The target is BppB from Borreliella.

Target sequence: MLISEIKQNNRSLRVEIQRWGCYFLCLHYYVSVFKKLEFTVFGINSAYYRFLGLGYIKSNCFIKNPCMILNYYGIRTSVRYESFGYFGAANEFEISEVKITGVNGSHFIATKEQEILYDSLDLKPRGKLFKLISKRIFKLK

Starting minibinder sequence: MKLSEFKKLLKEVISMIMVGDLTGMNEEDFKEMMSVLDEAHRRGLLDDREYSFASNRLKEAWRDSQ

The predicted pose of the binder on its target:
Amino acid sequence: MLISEIKQNNRSLRVEIQRWGCYFLCLHYYVSVFKKLEFTVFGINSAYYRFLGLGYIKSNCFIKNPCMILNYYGIRTSVRYESFGYFGAANEFEISEVKITGVNGSHFIATKEQEILYDSLDLKPRGKLFKLISKRIFKLK
Amino acid sequence: MKLSEFKKLLKEVISMIMVGDLTGMNEEDFKEMMSVLDEAHRRGLLDDREYSFASNRLKEAWRDSQ
């Protein structure tokens, strides 16, 4: 199963991922693309427990160390904060913070420039309004 | 706590605020991270601009998770 087919409303995901797992899923989207790995929902739930045990996330999917998650899969990166108008260089990729109209809290999606590569909530096809606030820029090492 | 251990904790807190995901932050997490920022500012490890930016981002994330 491609990660692009796994969404936060999947009832077989851990409830913590369903509720707070957008960034966690974006990281696994990039793992699947760069390493050509497929993930089952069971595999994503197993990854949740693994990274909780390693201390890279908290139980509420609070991401403590996104680069160490990627490093587990053999993807070595650094990460930095950038404005919503920044476009990643050829050796960079993006996880964008968005604010959904009428919804408290941030949501995270995988983007390239102005294109959405992966959105665990399918905001655009669902007609939800949102705007980019900032970007997490990962630079390949 | 030793200064070196505190500096390591501060780097972790700054990383979580700047490049991590604060979605789903609970009250305990917020208080803990704010305490680290406040102490770092008091000790001069964060200047006024660094403190203001990090603390405001943390407060906004906490407010948004209510």

Every structure and binding outcome here comes from computation, and none from experimental measurement.

## Trial 1: Position 23

Q: What does T23N do in the binder loop following helix 1?

A: Predicted affinity increases, making this the current lead. The starting design cannot be placed reliably on the target, whereas N23 rests against target S106 and hydrogen-bonds to its backbone. Asparagine's amide may reach a partner that threonine's shorter, branched side chain cannot.

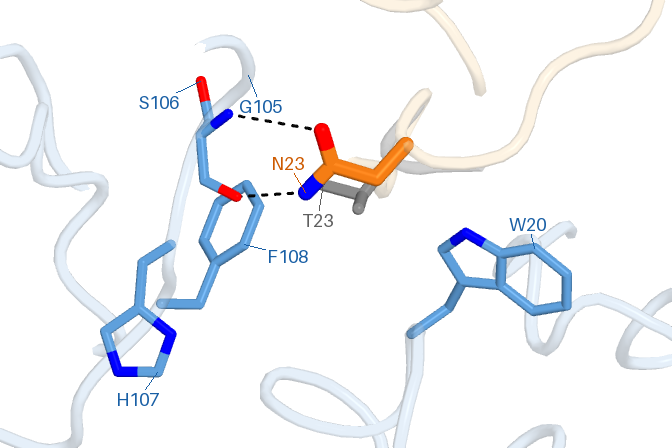
T23N, with the old side chain in gray, the new one in orange, and target W20, G105, S106, H107 and F108 in blue. The close-ups each come from a single predicted structure, whose polar contacts are dashed; the discussion ignores those that don't recur across predictions.

## Trial 2: Position 18

Q: How does M18I, in binder helix 1, fare?

A: Predicted binding is essentially unchanged, and the current lead stays. Both residues lie against target Y81 and hydrogen-bond through their backbone to target R136, so either hydrophobic shape seems acceptable, although binder V19 loses touch with target Y81.

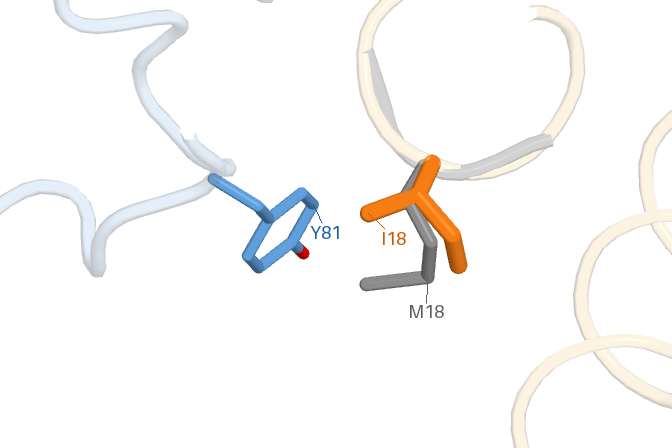
M18I beside target Y81.

## Trial 3: Across three helices

Q: What follows from M16F/V19M/D29E/D64E?

A: Predicted affinity decreases sharply, and no reliable binding arrangement emerges. In the current lead, M16 meets target F62 and K64, V19 nestles among target V79, R80, Y81 and R136, and the aspartates pair with target K58 and K99. Every replacement is larger, so crowding is plausible, but no single mutation can be blamed.

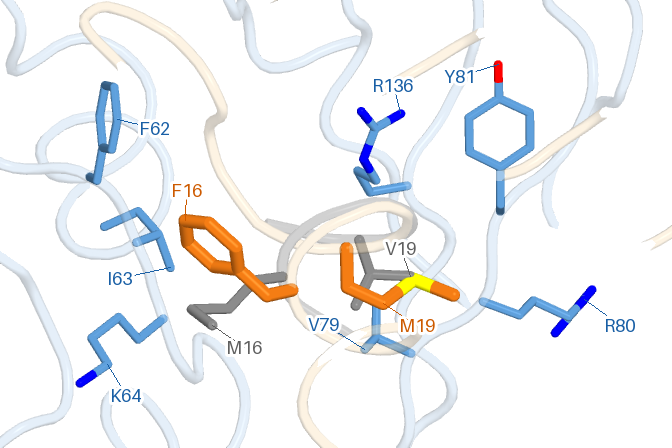
V19M and M16F with target F62, K64, V79, Y81 and R136.

## Trial 4: Position 24

Q: What happens with G24K in the binder loop?

A: The variant is predicted to bind far more weakly, with no dependable placement. G24 makes a backbone hydrogen bond to target N60. Lysine has the same backbone groups, so the site probably needs glycine's small size or its freedom to bend.

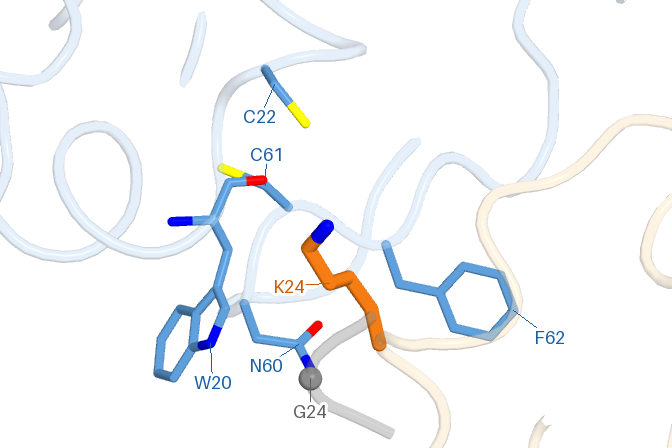
G24K near target W20, C22, N60 and F62.

## Trial 5: Loop residues and aspartates

Q: How does the binder respond to G20L/N23Q/D29N/D64E?

A: This set is expected to hurt greatly, and the complex becomes uncertain. Leucine adds bulk where G20 only grazes the target, glutamine lengthens the side chain that bonds to target S106, and N29 lacks the charge that paired with target K58. Any of these could contribute.

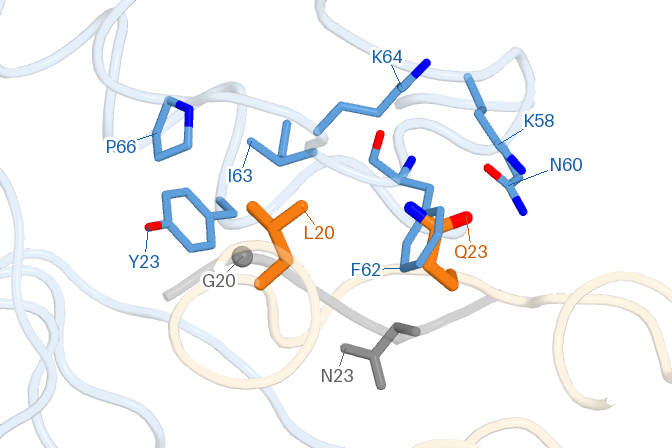
N23Q and G20L, overlaid on the earlier design's pose, with target Y23, N60, F62 and I63.

## Trial 6: Position 20

Q: What about the single loop mutation G20F?

A: Predicted affinity decreases steeply. G20 skims target Y23, I63, F108 and R136, while the phenylalanine variant finds no convincing fit. Those aromatic neighbours might seem to invite a ring, but the loop probably lies too close, or turns too tightly, to accept one.

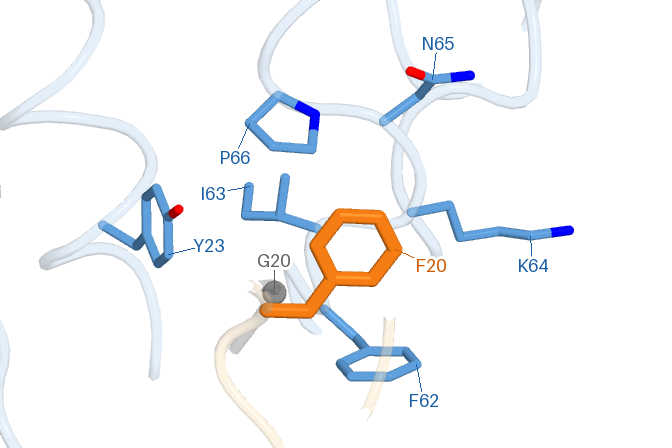
G20F with target Y23, F62, I63 and P66.

## Trial 7: Position 21

Q: One step along the loop, what does D21P do?

A: The design is predicted to bind more tightly and becomes the current lead. Proline keeps aspartate's contacts with target Y23, I63 and F108, but removes a charge from this hydrophobic patch and may steady the loop. Binder N23 and M25 gain contact with target W20 and F62, respectively, while binder V19 stops packing against target Y81 and R136.

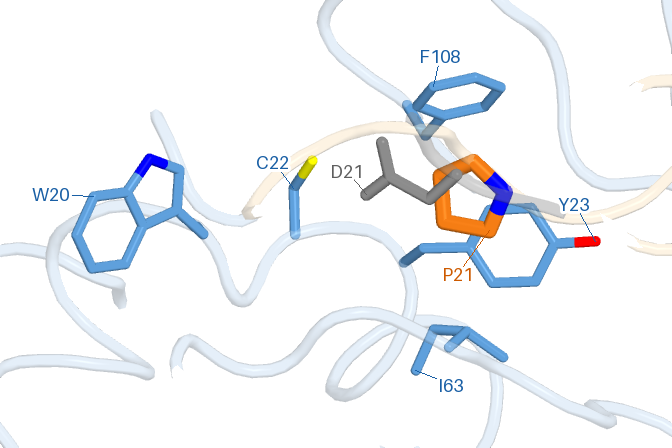
D21P with target Y23, I63 and F108.

## Trial 8: Helices 1 and 2

Q: Where does E12F/M18R/D29Y/M33I take the design?

A: It is predicted to bind much more weakly, and its position on the target is unresolved. D29Y removes the acid that paired with target K58, M18R puts a charge beside target Y81, and M33I reshapes a contact with target F62. E12 only brushed target K64. Their effects cannot be separated.

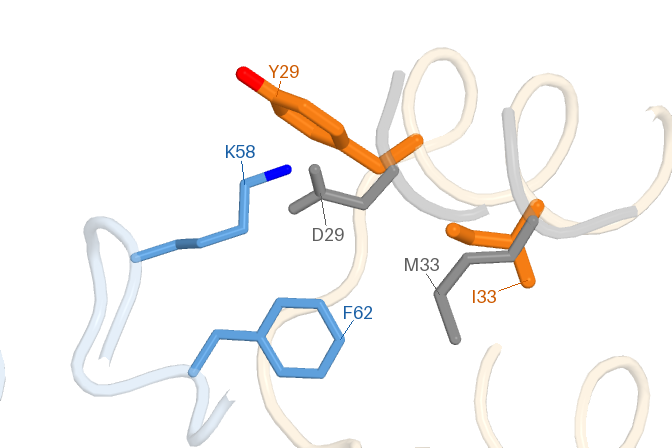
D29Y and M33I, superimposed on the earlier design's pose, with target K58 and F62.

## Trial 9: Like for like

Q: What comes of the conservative set M18I/R49K/D64E?

A: It is expected to help, and all three mutations carry forward. In helix 3, E64 keeps the salt bridge to target K99, adding contact with target N104 and a hydrogen bond to the target's G105 backbone. I18 preserves methionine's contacts, position 49 has no lasting ones, and binder D29 loses its packing against target K58. Glutamate's longer reach is a plausible explanation, though it is not tested alone.

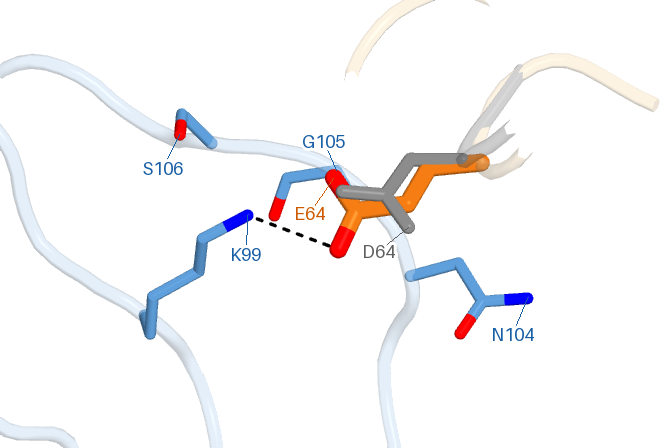
D64E with target K99, N104, G105 and S106.

## Trial 10: Redistributing acids

Q: What is the effect of E12Y/I18V/N23D/E32D?

A: Predicted affinity decreases greatly, leaving no trustworthy complex. Y12 cannot keep E12's salt bridge to target K64, and D23 lacks the amide that may donate the hydrogen bond to target S106. The other mutations shorten side chains near target Y81 and K58, so the cause remains open.

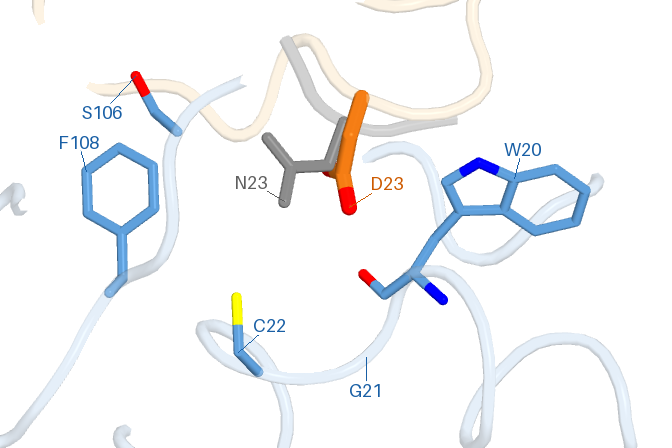
N23D, laid onto the earlier design's pose, with target W20, S106 and F108.

## Trial 11: The loop and helix 3

Q: How does P21V/L22F/R57K/E64Q compare with the current lead?

A: Far weaker binding is predicted, without a settled placement. The loop gives up proline's constraint and gains bulk where L22 meets target F62. Q64 cannot form the salt bridge to target K99, while K57 keeps the charge but alters the group facing target E97. Both shape and charge may matter.

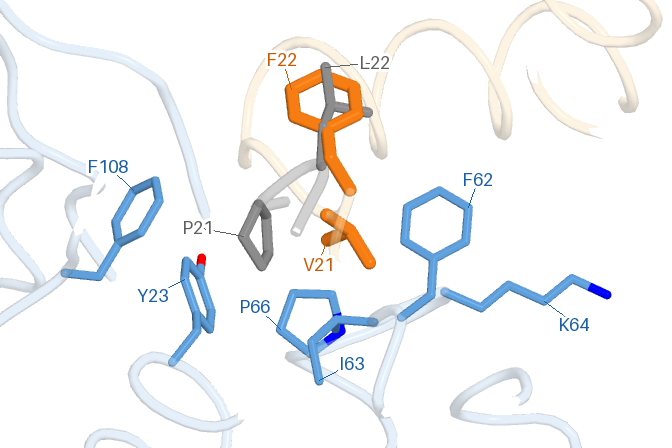
P21V and L22F, overlaid on the earlier design's pose, with target Y23, F62, I63 and F108.

## Trial 12: Three serines and a valine

Q: What does S15N/V19L/S52N/S65V bring to helices 1 and 3?

A: Predicted affinity increases, and this becomes the current lead. Where S15 had no lasting contact, N15 touches target K64 and hydrogen-bonds to its backbone. L19 trades contact with target R80 for packing and a backbone hydrogen bond with target R136. Positions 52 and 65 stay unengaged, so extra reach in helix 1 is the likelier, though unproven, cause. Among other shifts, binder D29 gains a hydrogen bond to target N60, and binder E12 loses its salt bridge.

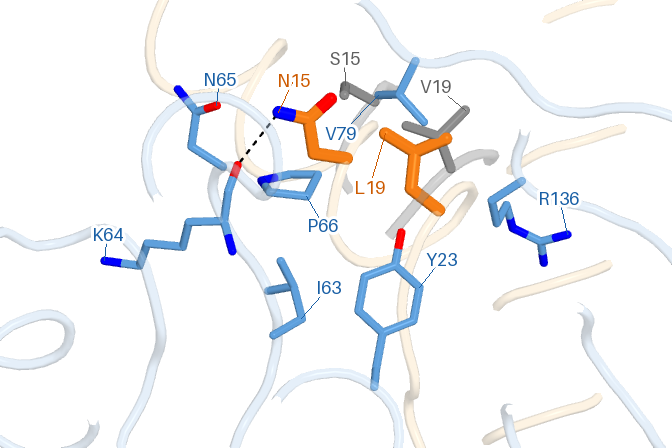
V19L and S15N with target Y23, K64, V79 and R136.

## Trial 13: Four hydrophobic residues

Q: What happens when helices 1 and 2 take V13T/I17V/F30Y/M34R?

A: The variant is predicted to bind more tightly, and the set is kept. None of these positions holds a stable target contact before or after, so direct contacts do not explain the gain. Elsewhere, binder E12 regains its salt bridge to target K64, and binder L19 loses its backbone hydrogen bond to target Y23.

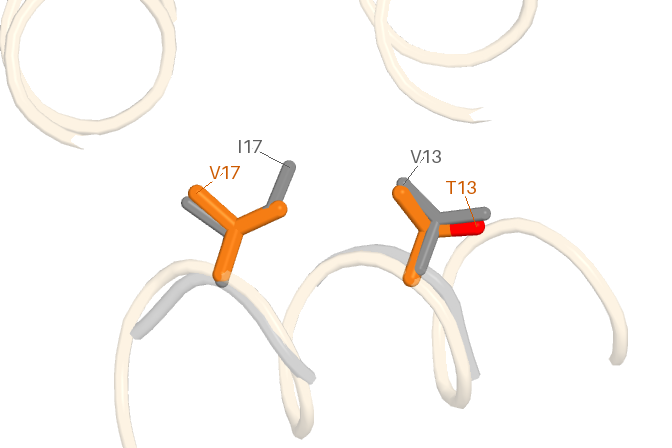
V13T and I17V, with no target residue near enough to draw.

## Trial 14: Position 22

Q: How does L22G in the loop affect binding?

A: It is expected to hurt badly. Leucine presses against target F62, which glycine hardly reaches, and a new salt bridge from binder E32 to target K58 does not compensate. Lost hydrophobic packing, perhaps with a looser loop, is the likely reason.

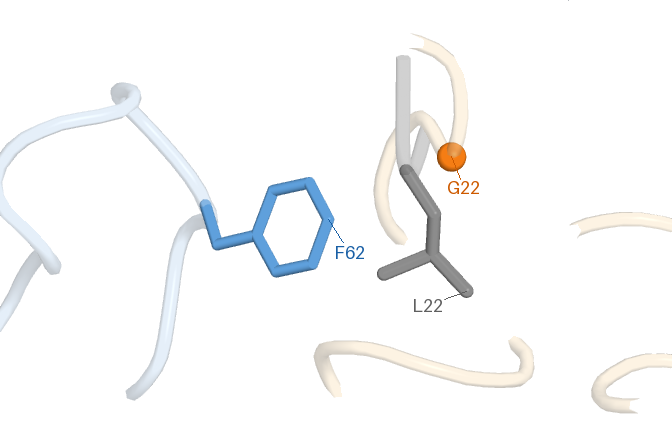
L22G beside target F62.

## Trial 15: Glutamines in helix 1

Q: What results from E12Q/M16Q/I18Q?

A: Predicted affinity decreases markedly, and the binder has no clear resting place. E12 paired with target K64, M16 lay against target K58, F62 and K64, and I18 met target Y81. Neutral, polar glutamine probably replaces neither the charge nor the hydrophobic surfaces well, though each mutation's share is unknown.

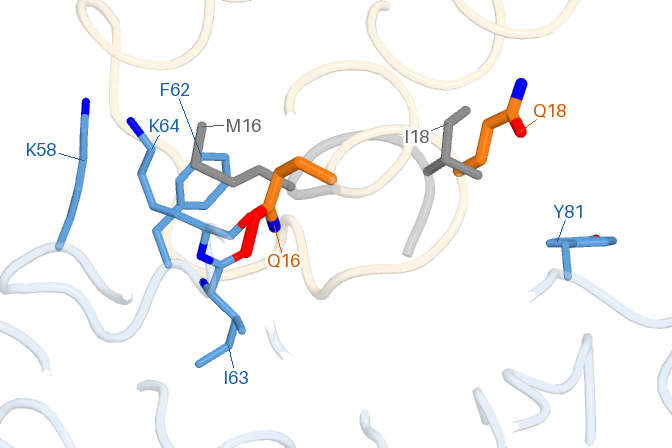
M16Q and I18Q with target K58, F62, K64 and Y81.

## Trial 16: Valines and leucines

Q: How does L19V/M33L/F53L/R57V fare?

A: The design is predicted to bind far more weakly and cannot be placed with confidence. R57V removes the charge that paired with target E97, while M33L and F53L alter side chains resting on target F62 and Y81. V19 shortens the reach toward target V79, Y81 and R136, but earlier leads tolerate it, making it a less likely sole cause.

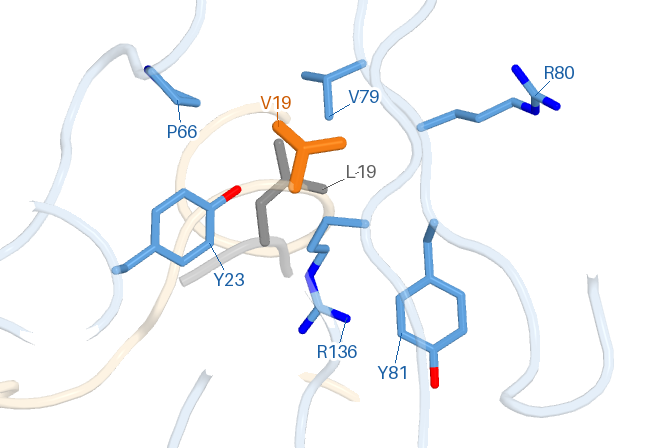
L19V, superimposed on the earlier design's pose, with target Y23, V79, Y81 and R136.

## What the predictions favor

The best design comes from trial 13 and combines the mutations of trials 1, 7, 9, 12 and 13. It is predicted to bind far more tightly than the start, with a confidently modelled interface.

Final sequence: MKLSEFKKLLKETINMVILGPLNGMNEEDYKEMRSVLDEAHRRGLLDDKEYNFASNRLKEAWREVQ

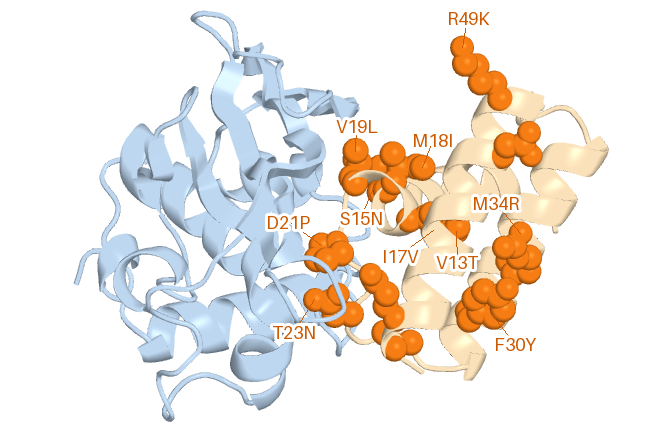
The final complex, with the target in pale blue, the binder in pale orange and side chains that differ from the start as orange spheres.

The clearest preferences, each backed by a single mutation, lie in the binder loop. The predictions favor glycine at 20 and 24, proline at 21 against target Y23 and F108, leucine at 22 against target F62, and asparagine at 23 for the backbone of target S106.

Evidence for the helices comes mostly from grouped mutations and is less certain. It favors hydrophobic binder residues around the target's aromatic rings: M16 and M33 at F62, and isoleucine or methionine at 18, with L19 and F53, at Y81. Binder acids E12, D29 and E64 complement target K64, K58 and K99, respectively, while binder R57 pairs with target E97 and binder N15 bonds to the target backbone.

The predictions argue against putting bulky residues at the loop glycines or stripping the side chain from binder L22 and, more tentatively, against neutralizing the salt bridges or making the hydrophobic contacts polar.